# Editing a nanobody against a Phycisphaerae STAS domain protein

The target is a STAS domain-containing protein from Phycisphaerae.

Target sequence: MQPDSTGQSMFVTPRVEGRCLTLRLRGPSINERESFIITTEAAKSIEAADDVCAFLVLDMQEISFISSMGIGMLLDLRKRATARKMKIVLANVGDQLNTLLSIVKLEKLLSVCNSERDLKRALR

Starting nanobody, numbered sequentially along the chain: QVQLQESGGGLVQAGGSLRLSCAASGSTSGILAVGWYRQAPGKQRELLASIFHGDYTYYADSVKDRFTISRDNAKNTVYLQINSLKPEDTAVYYCNSVSAYEGRKLIQYWGQGTQVTVSS

Predicted starting complex, target first:
Amino acid sequence: MQPDSTGQSMFVTPRVEGRCLTLRLRGPSINERESFIITTEAAKSIEAADDVCAFLVLDMQEISFISSMGIGMLLDLRKRATARKMKIVLANVGDQLNTLLSIVKLEKLLSVCNSERDLKRALR
Amino acid sequence: QVQLQESGGGLVQAGGSLRLSCAASGSTSGILAVGWYRQAPGKQRELLASIFHGDYTYYADSVKDRFTISRDNAKNTVYLQINSLKPEDTAVYYCNSVSAYEGRKLIQYWGQGTQVTVSS
């Protein structure tokens, strides 16, 4: 068994709860190296998910910066989730990332939830 | 600092096509997204399409069947192919980039625009 302190994925903490696969992305920054590692680990979790899983929830609470490669990573994870008939949802997105998503209109592709109520609504 | 230079506009008959180019120079490593906008006289500027790392794209519903955004990374240039043009597509077309660097706020850059005029 490998608890968090023993070096199991430093960038992704997975949790399955009901129909949701939740991945906490470890921060504070998602640059090139982080993007590659997160994609690799998240892909494993997405492919291993039970067919009853309908949602991929990315918990962004630790993330304060995301690079262009990080944006590409989010869109790649959306593509992978869609291939498994899972809807991607971003939770706990900080103000800077929210602003970017709004400016470039990505919120139509990446559902954003910043409250328990919004998350429950998105997960129906 | 990022400088954006549009080109490729002009006068075209309805039903025709143009390819617009947006050449980026300067500190381009922080660019998160490049988008094309347009603004017709008396109207608000509207986003038409965006391109992101990995060539992921977004299109506004009004143009998704006729416009294609693409990129040549070797030339630092983003293209907008605009097909089946209609008189209502007449506008100034602008290139936009959004940049971010760790510890700094988002920065947008705009080109000067290129005129597209569609005659019927």
């Amino acid at each position: 068994m490998q608890p968090d302190s023993t070096g199991q994925s430093m960038f992704v903490t997975p949790r399955v709860e009901g129909r949701c696969l939740t991945l906490r992305l470890r921060g504070p920054s998602i640059n090139e190296r982080e993007s590659f590692i997160i994609t690799t680990e998240a892909a494993k979790s997405i492919e291993a998910a039970d067919d009853v899983c309908a949602f991929l929830v990315l918990d962004m609470q630790e993330i304060s910066f995301i690079s262009s490669m990080g944006i590409g990573m989010l869109l790649d994870l959306r593509k992978r989730a869609t291939a498994r008939k899972m809807k991607i949802v971003l939770a706990n997105v900080g103000d800077q990332l929210n602003t970017l998503l709004s400016i470039v209109k990505l919120e139509k592709l990446l559902s954003v939830c910043n409250s328990e109520r919004d998350l429950k609504r998105a997960l129906r | 600092q990022v400088q954006l230079q549009e080109s490729g506009g002009g006068l075209v008959q309805a039903g025709g096509s143009l390819r617009l180019s947006c050449a980026a120079s300067g500190s381009t490593s922080g660019i998160l997204a490049v988008g094309w906008y347009r603004q017709a006289p008396g109207k608000q500027r509207e986003l038409l399409a965006s391109i992101f790392h990995g060539d992921y794209t977004y299109y506004a519903d009004s143009v998704k069947d006729r416009f294609t955004i693409s990129r040549d990374n070797a030339k630092n240039t983003v293209y907008l192919q605009i097909n089946s043009l209609k008189p209502e597509d007449t506008a100034v077309y602008y290139c936009n980039s959004v940049s971010a660097y760790e510890g700094r706020k988002l920065i947008q850059y705009w080109g000067q625009g290129t005129q597209v005029t569609v005659s019927s």

All structures and outcomes described here are computed, and none comes from a measurement.

## Round 1: Phe52→Ser

Phe52, in the nanobody's CDR2, rests against a hydrophobic patch formed by the target's Ile71, Leu75, Val104 and Leu106. With serine there, computed binding goes down sharply, and the starting design remains the parent. The model cannot place the variant reliably, probably because a small polar side chain leaves the patch uncovered.

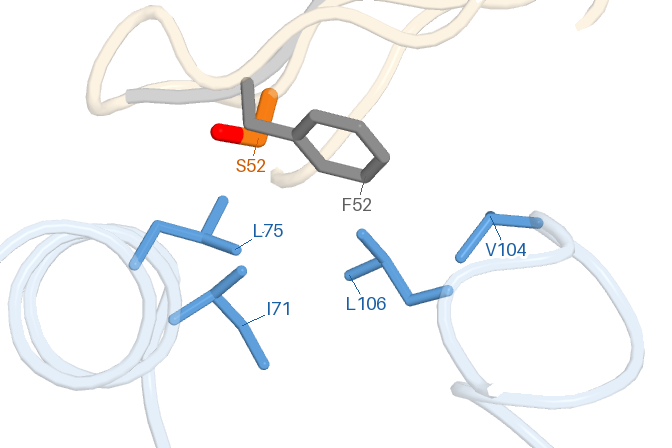
Phe52→Ser laid onto the parent's pose, with the old side chain gray, the new one orange and target Ile71, Leu75, Val104 and Leu106 blue. Dashes in these pictures mark polar contacts in a single prediction; some don't hold up in repeat predictions, and the text doesn't count them.

## Round 2: Thr57→Ile

The nanobody's Thr57, also in CDR2, only grazes target Leu109. Isoleucine underperforms in silico and is dropped. It finds no lasting contact itself, but its neighbors rearrange: nanobody Phe52 loses target Leu75, and nanobody Tyr56 gives up its hydrogen bond to target Asp76 while gaining target Leu106 and Leu109. Threonine's hydroxyl may help hold CDR2 in shape.

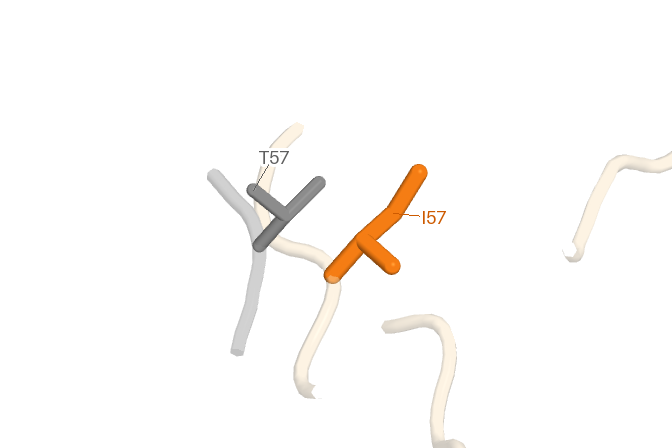
Thr57→Ile, with no target residue near enough to draw.

## Round 3: Leu32→Asn

In CDR1, Leu32 lies against the target's Ser67, Ser68 and Leu100. Asparagine is predicted to destabilize the complex, so the parent stands. The amide hydrogen-bonds to the backbone of target Ser68 and still meets Leu100, but loses Ser67. The new bond probably does not repay the cost of putting a polar group against a hydrophobic surface.

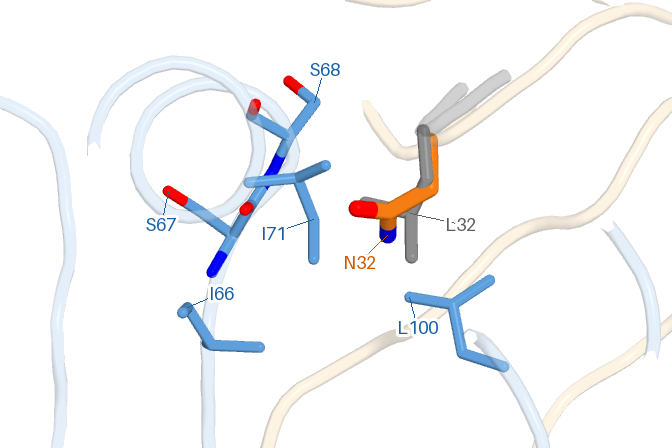
Leu32→Asn beside target Ile66, Ser67, Ser68, Ile71 and Leu100.

## Round 4: Tyr56→Lys

The nanobody's Tyr56 contacts Leu75 and Asp76 on a target helix and hydrogen-bonds to the aspartate. The predicted effect of lysine is strongly negative, and the edit is discarded. A salt bridge to Asp76 might seem possible, but the lysine instead lies along target Gly72 and Leu75. Its flexible chain appears a poor substitute for a rigid ring that holds a hydroxyl in position.

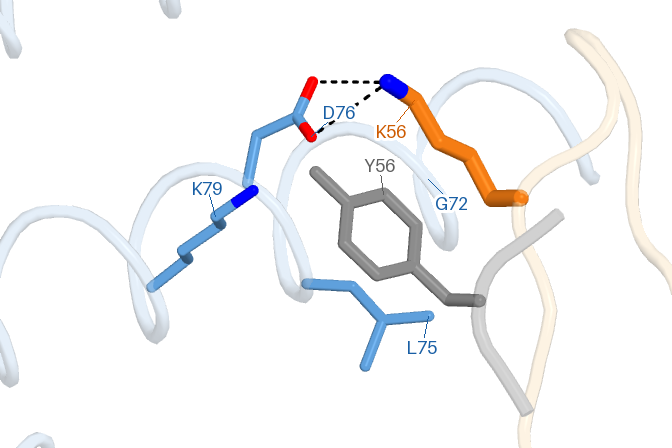
Tyr56→Lys with target Gly72, Leu75, Asp76 and Lys79.

## Round 5: Ala100→Ile

Ala100, in CDR3, just brushes the target's Phe65. The isoleucine variant is much less likely to bind, by the model, and is not kept. Ile100 reaches target Leu100 and its backbone hydrogen-bonds to target Ser68, but the whole pose moves. The nanobody's Tyr56 and Glu102 lose their hydrogen bonds to target Asp76 and Ser29, and its framework Leu47 leaves target Lys105. The added bulk seems to fit only by displacing the rest of the interface.

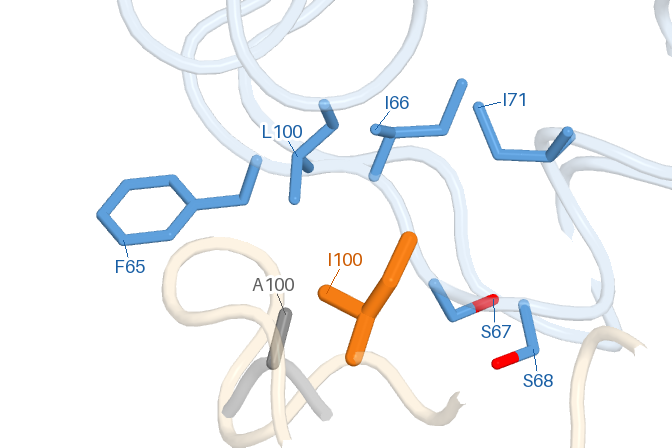
Ala100→Ile among target Phe65, Ile66, Ser67, Ser68, Ile71 and Leu100.

## Round 6: Leu32→Phe

Here an aromatic ring replaces the CDR1 leucine that touches target Ser67, Ser68 and Leu100. Computed binding falls steeply, leaving the parent unchanged. Phe32 keeps those partners and adds target Ile71, while nanobody Tyr56 loses target Asp76 altogether and picks up Gly72. The ring is probably too large for this space and disturbs the seating of CDR2.

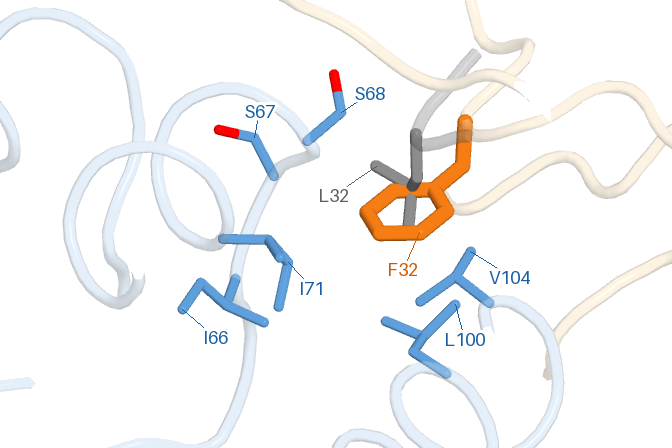
Leu32→Phe with target Ile66, Ser67, Ser68, Ile71, Leu100 and Val104.

## Round 7: Tyr56→Leu

Leucine takes the place of the nanobody tyrosine that covers target Leu75 and bonds to Asp76. It underperforms in silico by a wide margin and is set aside. Leu56 sits against target Gly72 and Leu75 but offers Asp76 nothing, suggesting that hydrophobic contact alone is insufficient here.

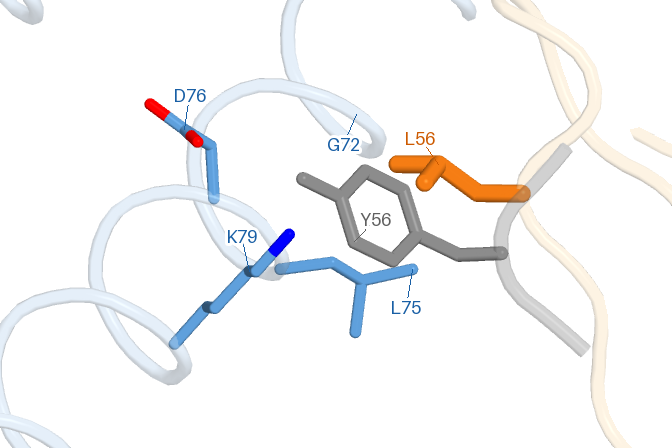
Tyr56→Leu near target Gly72, Leu75, Asp76 and Lys79.

## Round 8: Leu32→Met

The nanobody's Leu32, next to target Ser67, Ser68 and Leu100, becomes a longer, unbranched residue. The predicted effect is negative, and leucine stays. Methionine retains those contacts and extends to target Ile66 and Ile71, so the contacts do not explain the decline. Leucine's compact shape may simply fit better, with less flexibility to give up on binding.

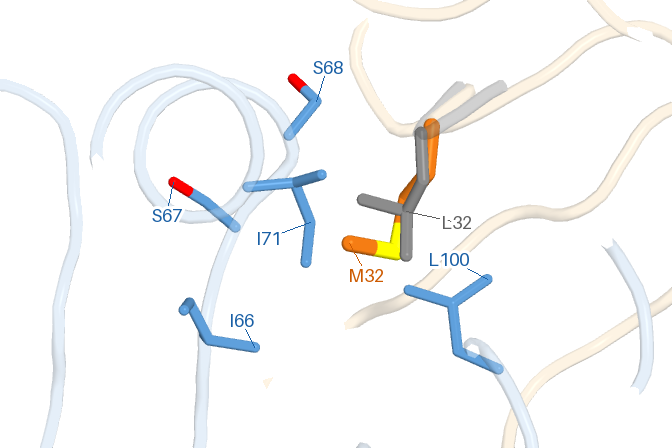
Leu32→Met with target Ile66, Ser67, Ser68, Ile71 and Leu100.

## Round 9: Arg104→Thr

Arg104 of CDR3 makes only a glancing contact with target Gln96. Computed binding is essentially unchanged with threonine, and the parent is retained. The new residue has no persistent partner on the target, so the arginine probably contributes little.

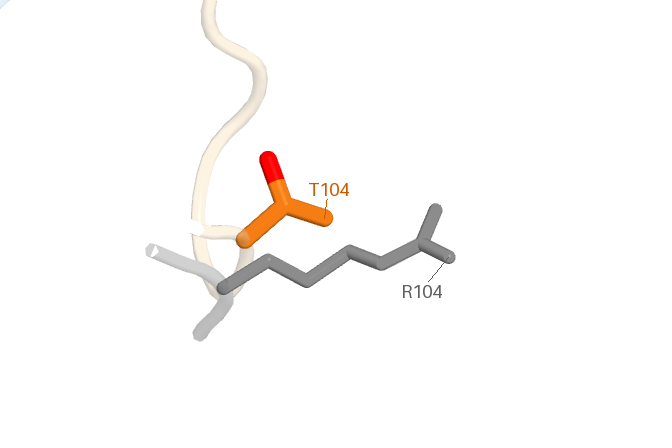
Arg104→Thr, with no target residue close enough to show.

## Round 10: Phe52→Gly

This edit removes the CDR2 side chain that covers target Ile71, Leu75, Val104 and Leu106. It is predicted to destabilize the complex severely and goes no further. As with serine, the model finds no convincing arrangement of the two proteins. Both results point to a large ring here as an anchor.

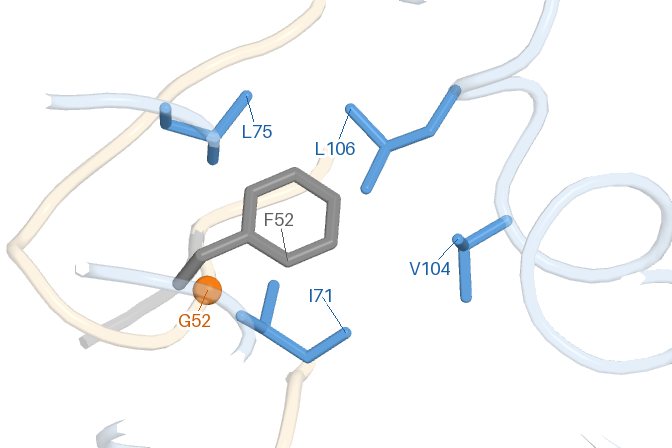
Phe52→Gly laid onto the parent's pose, beside target Ile71, Leu75, Val104 and Leu106.

## Round 11: Thr57→Val

Valine has nearly the shape of the nanobody's Thr57, which lightly touches target Leu109. By the model, the variant is less likely to bind, and threonine is retained. Val57 stays clear of the target, while nanobody Leu47 and Tyr56 gain target Val104 and Gly72, respectively. These contacts do not account for the drop, but valine and isoleucine both lack threonine's hydroxyl, which hints at a structural role for it.

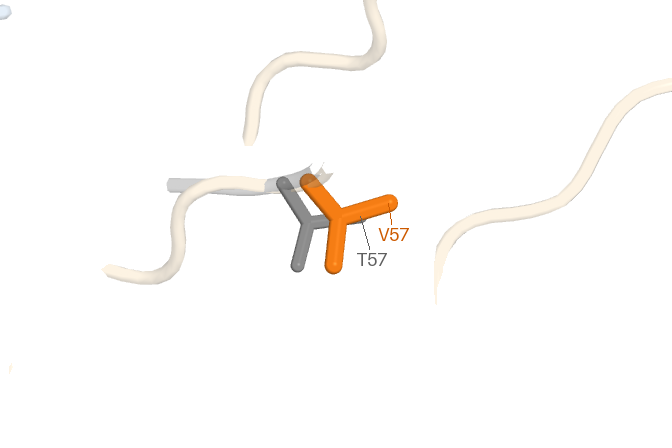
Thr57→Val, with no target residue within drawing range.

## Round 12: Lys105→Pro

The nanobody's Lys105, in CDR3, has no consistent contact with the target. Proline performs about as well in silico and is not adopted. It also stays off the target, and although nanobody Leu47 and Val98 gain target Val104 and Leu100, respectively, no predicted benefit follows. The loop seems to tolerate a stiffer backbone here.

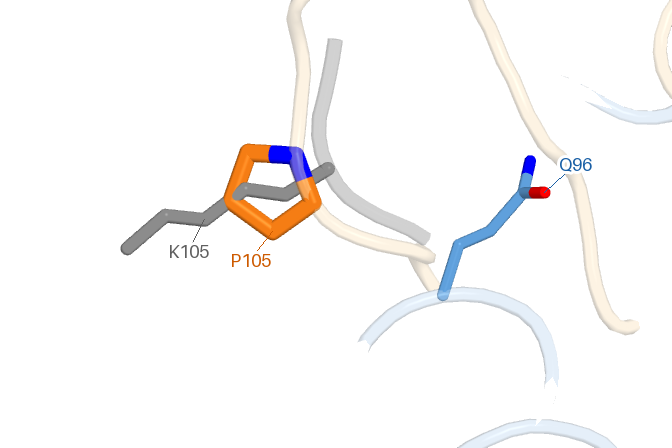
Lys105→Pro near target Gln96.

## Round 13: Arg104→Gln

A neutral amide replaces the CDR3 arginine that skims target Gln96. The predicted effect is negligible, so the parent carries on. Like threonine, glutamine holds no contact with the target, supporting the idea that neither length nor charge matters much at this position.

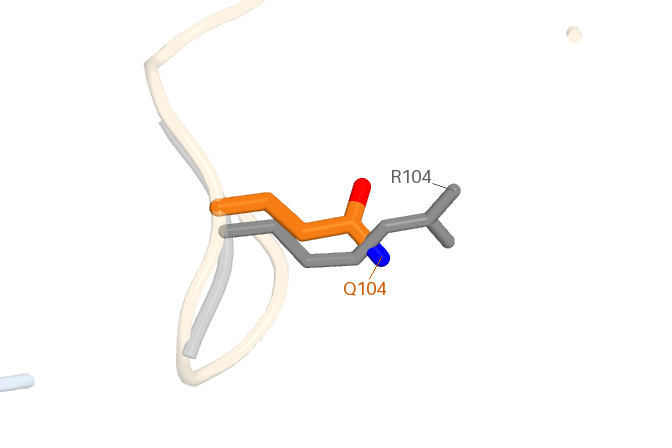
Arg104→Gln, with no target residue near enough to appear.

## Round 14: Tyr56→Gln

Glutamine is tried in place of the nanobody tyrosine that engages target Leu75 and Asp76. Computed binding goes down a long way, and the edit is rejected. Gln56 still touches Leu75, but its hydrogen bond goes to the backbone of target Gly72. A bond elsewhere on the helix apparently cannot replace the ring and its link to Asp76.

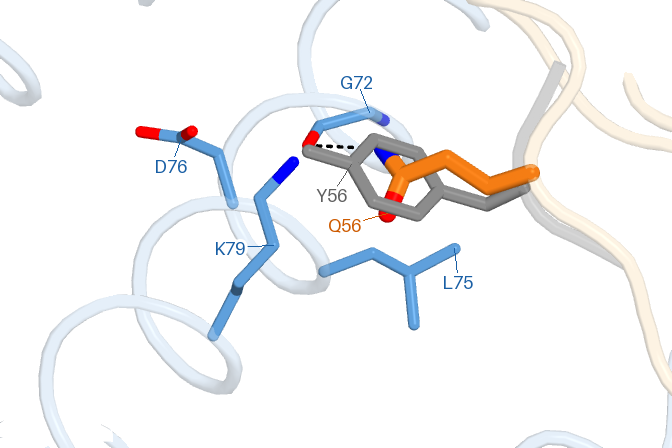
Tyr56→Gln alongside target Gly72, Leu75, Asp76 and Lys79.

## Round 15: Tyr56→Asp

The same CDR2 tyrosine, partner to target Leu75 and Asp76, now becomes an acid. This variant is far less likely to bind, by the model, and is abandoned. No dependable pose emerges. Aspartate would cover little of Leu75 and bring a negative charge near Asp76, where repulsion is plausible.

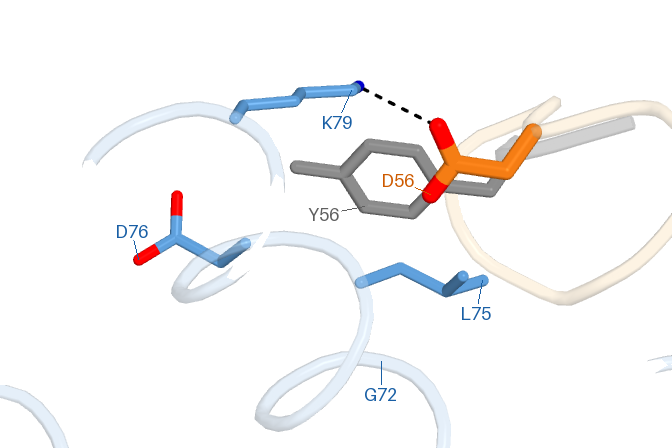
Tyr56→Asp with target Gly72, Leu75, Asp76 and Lys79.

## Round 16: Tyr101→Lys

Tyr101, in CDR3, has only marginal contact with target Phe65. Lysine outperforms it in silico, and this variant becomes the parent. Lys101 touches Phe65 just as lightly, so its contacts leave the gain unexplained. A charged, flexible residue may suit this peripheral position better than a little-used ring.

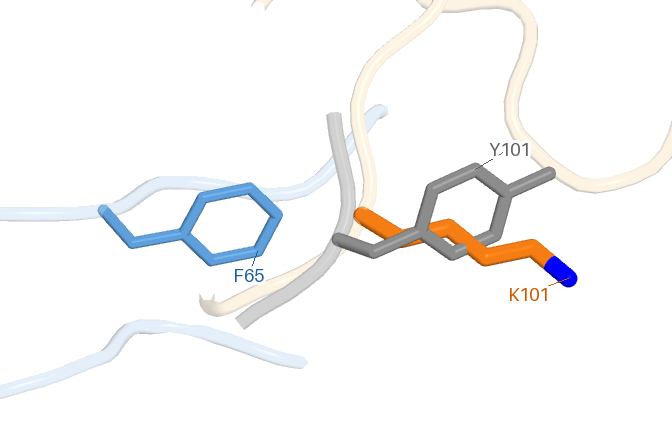
Tyr101→Lys beside target Phe65.

## Round 17: Phe52→Tyr

In the new parent, the nanobody's Phe52 contacts target Ile71, Leu75, Leu106 and Leu109. Tyrosine is predicted to stabilize the complex, and the design carrying both Lys101 and Tyr52 takes over as parent. The ring covers target Ile71, Leu75, Val104 and Leu106, with a new hydrogen bond to the backbone of Val104. The backbone of nanobody Ile31 also gains a bond to target Ser68. Tyrosine probably succeeds by preserving the hydrophobic anchor while placing a hydroxyl beside an available backbone partner.

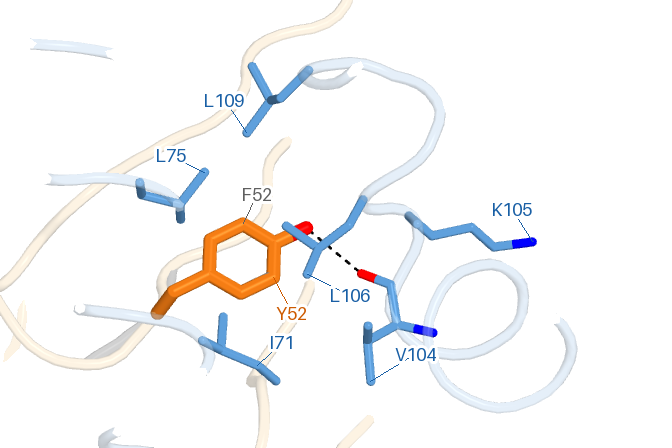
Phe52→Tyr with target Ile71, Leu75, Val104, Lys105, Leu106 and Leu109.

## Round 18: Tyr56→Ile

The nanobody's Tyr56 still meets target Leu75 and hydrogen-bonds to Asp76 in this parent. With isoleucine, the predicted effect is heavily negative, and the parent is kept. Ile56 retains only Leu75, and the bond between nanobody Ile31 and target Ser68 disappears. Once again, the likely cost is losing the ring together with its hold on Asp76.

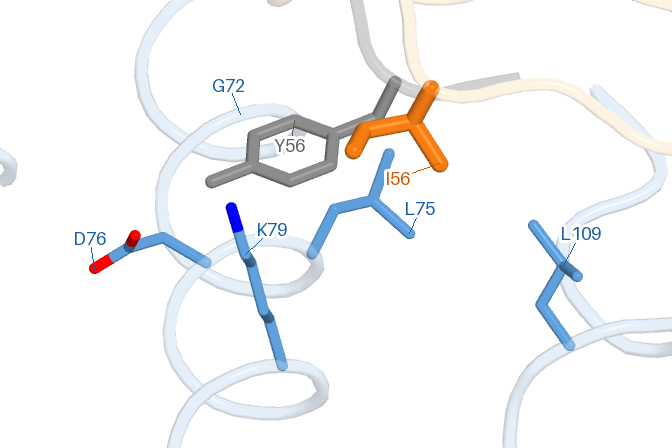
Tyr56→Ile near target Gly72, Leu75, Asp76, Lys79 and Leu109.

## The final design and what the target wants

The best design carries Phe52→Tyr + Tyr101→Lys. It far outperforms the starting nanobody in silico, and the model is confident of its interface.

Final sequence: QVQLQESGGGLVQAGGSLRLSCAASGSTSGILAVGWYRQAPGKQRELLASIYHGDYTYYADSVKDRFTISRDNAKNTVYLQINSLKPEDTAVYYCNSVSAKEGRKLIQYWGQGTQVTVSS

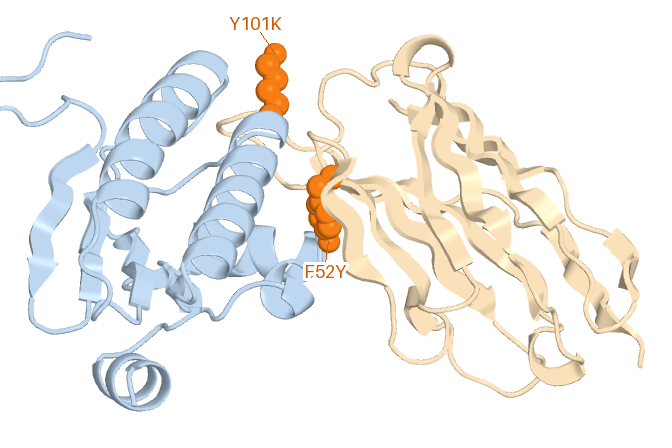
The final complex, with the target pale blue, the nanobody pale orange and the side chains that differ from the start as orange spheres.

The predictions favor aromatic residues in CDR2 against the target's helical surface. Nanobody position 52 needs a ring over target Ile71, Leu75, Val104 and Leu106, preferably tyrosine, which also bonds to the Val104 backbone. At position 56, tyrosine covers target Leu75 while bonding to Asp76, and no substitute tried comes close. In CDR1, position 32 favors leucine, which in the final model lies against target Ser67, Ser68, Ile71, Leu100 and Val104.

Other contacts persist without having been tested by edits. The nanobody's Val98, Leu106 and Gln108 line the target helix bearing Thr99, Leu100, Ile103 and Val104. Its Glu102 hydrogen-bonds to target Ser29, its His53 meets target Ser68 and Met69, and its Leu47 touches target Lys105. At the periphery, the model prefers lysine to tyrosine at nanobody position 101 and is indifferent to the edits tried at 104 and 105.

On the nanobody, the predictions argue against small residues at 52, nonaromatic residues at 56, polar, larger or more flexible residues at 32, a bulky branched side chain at 100, and a hydrophobic replacement for Thr57. New contacts alone are a poor guide, since several variants gain them while computed binding goes down.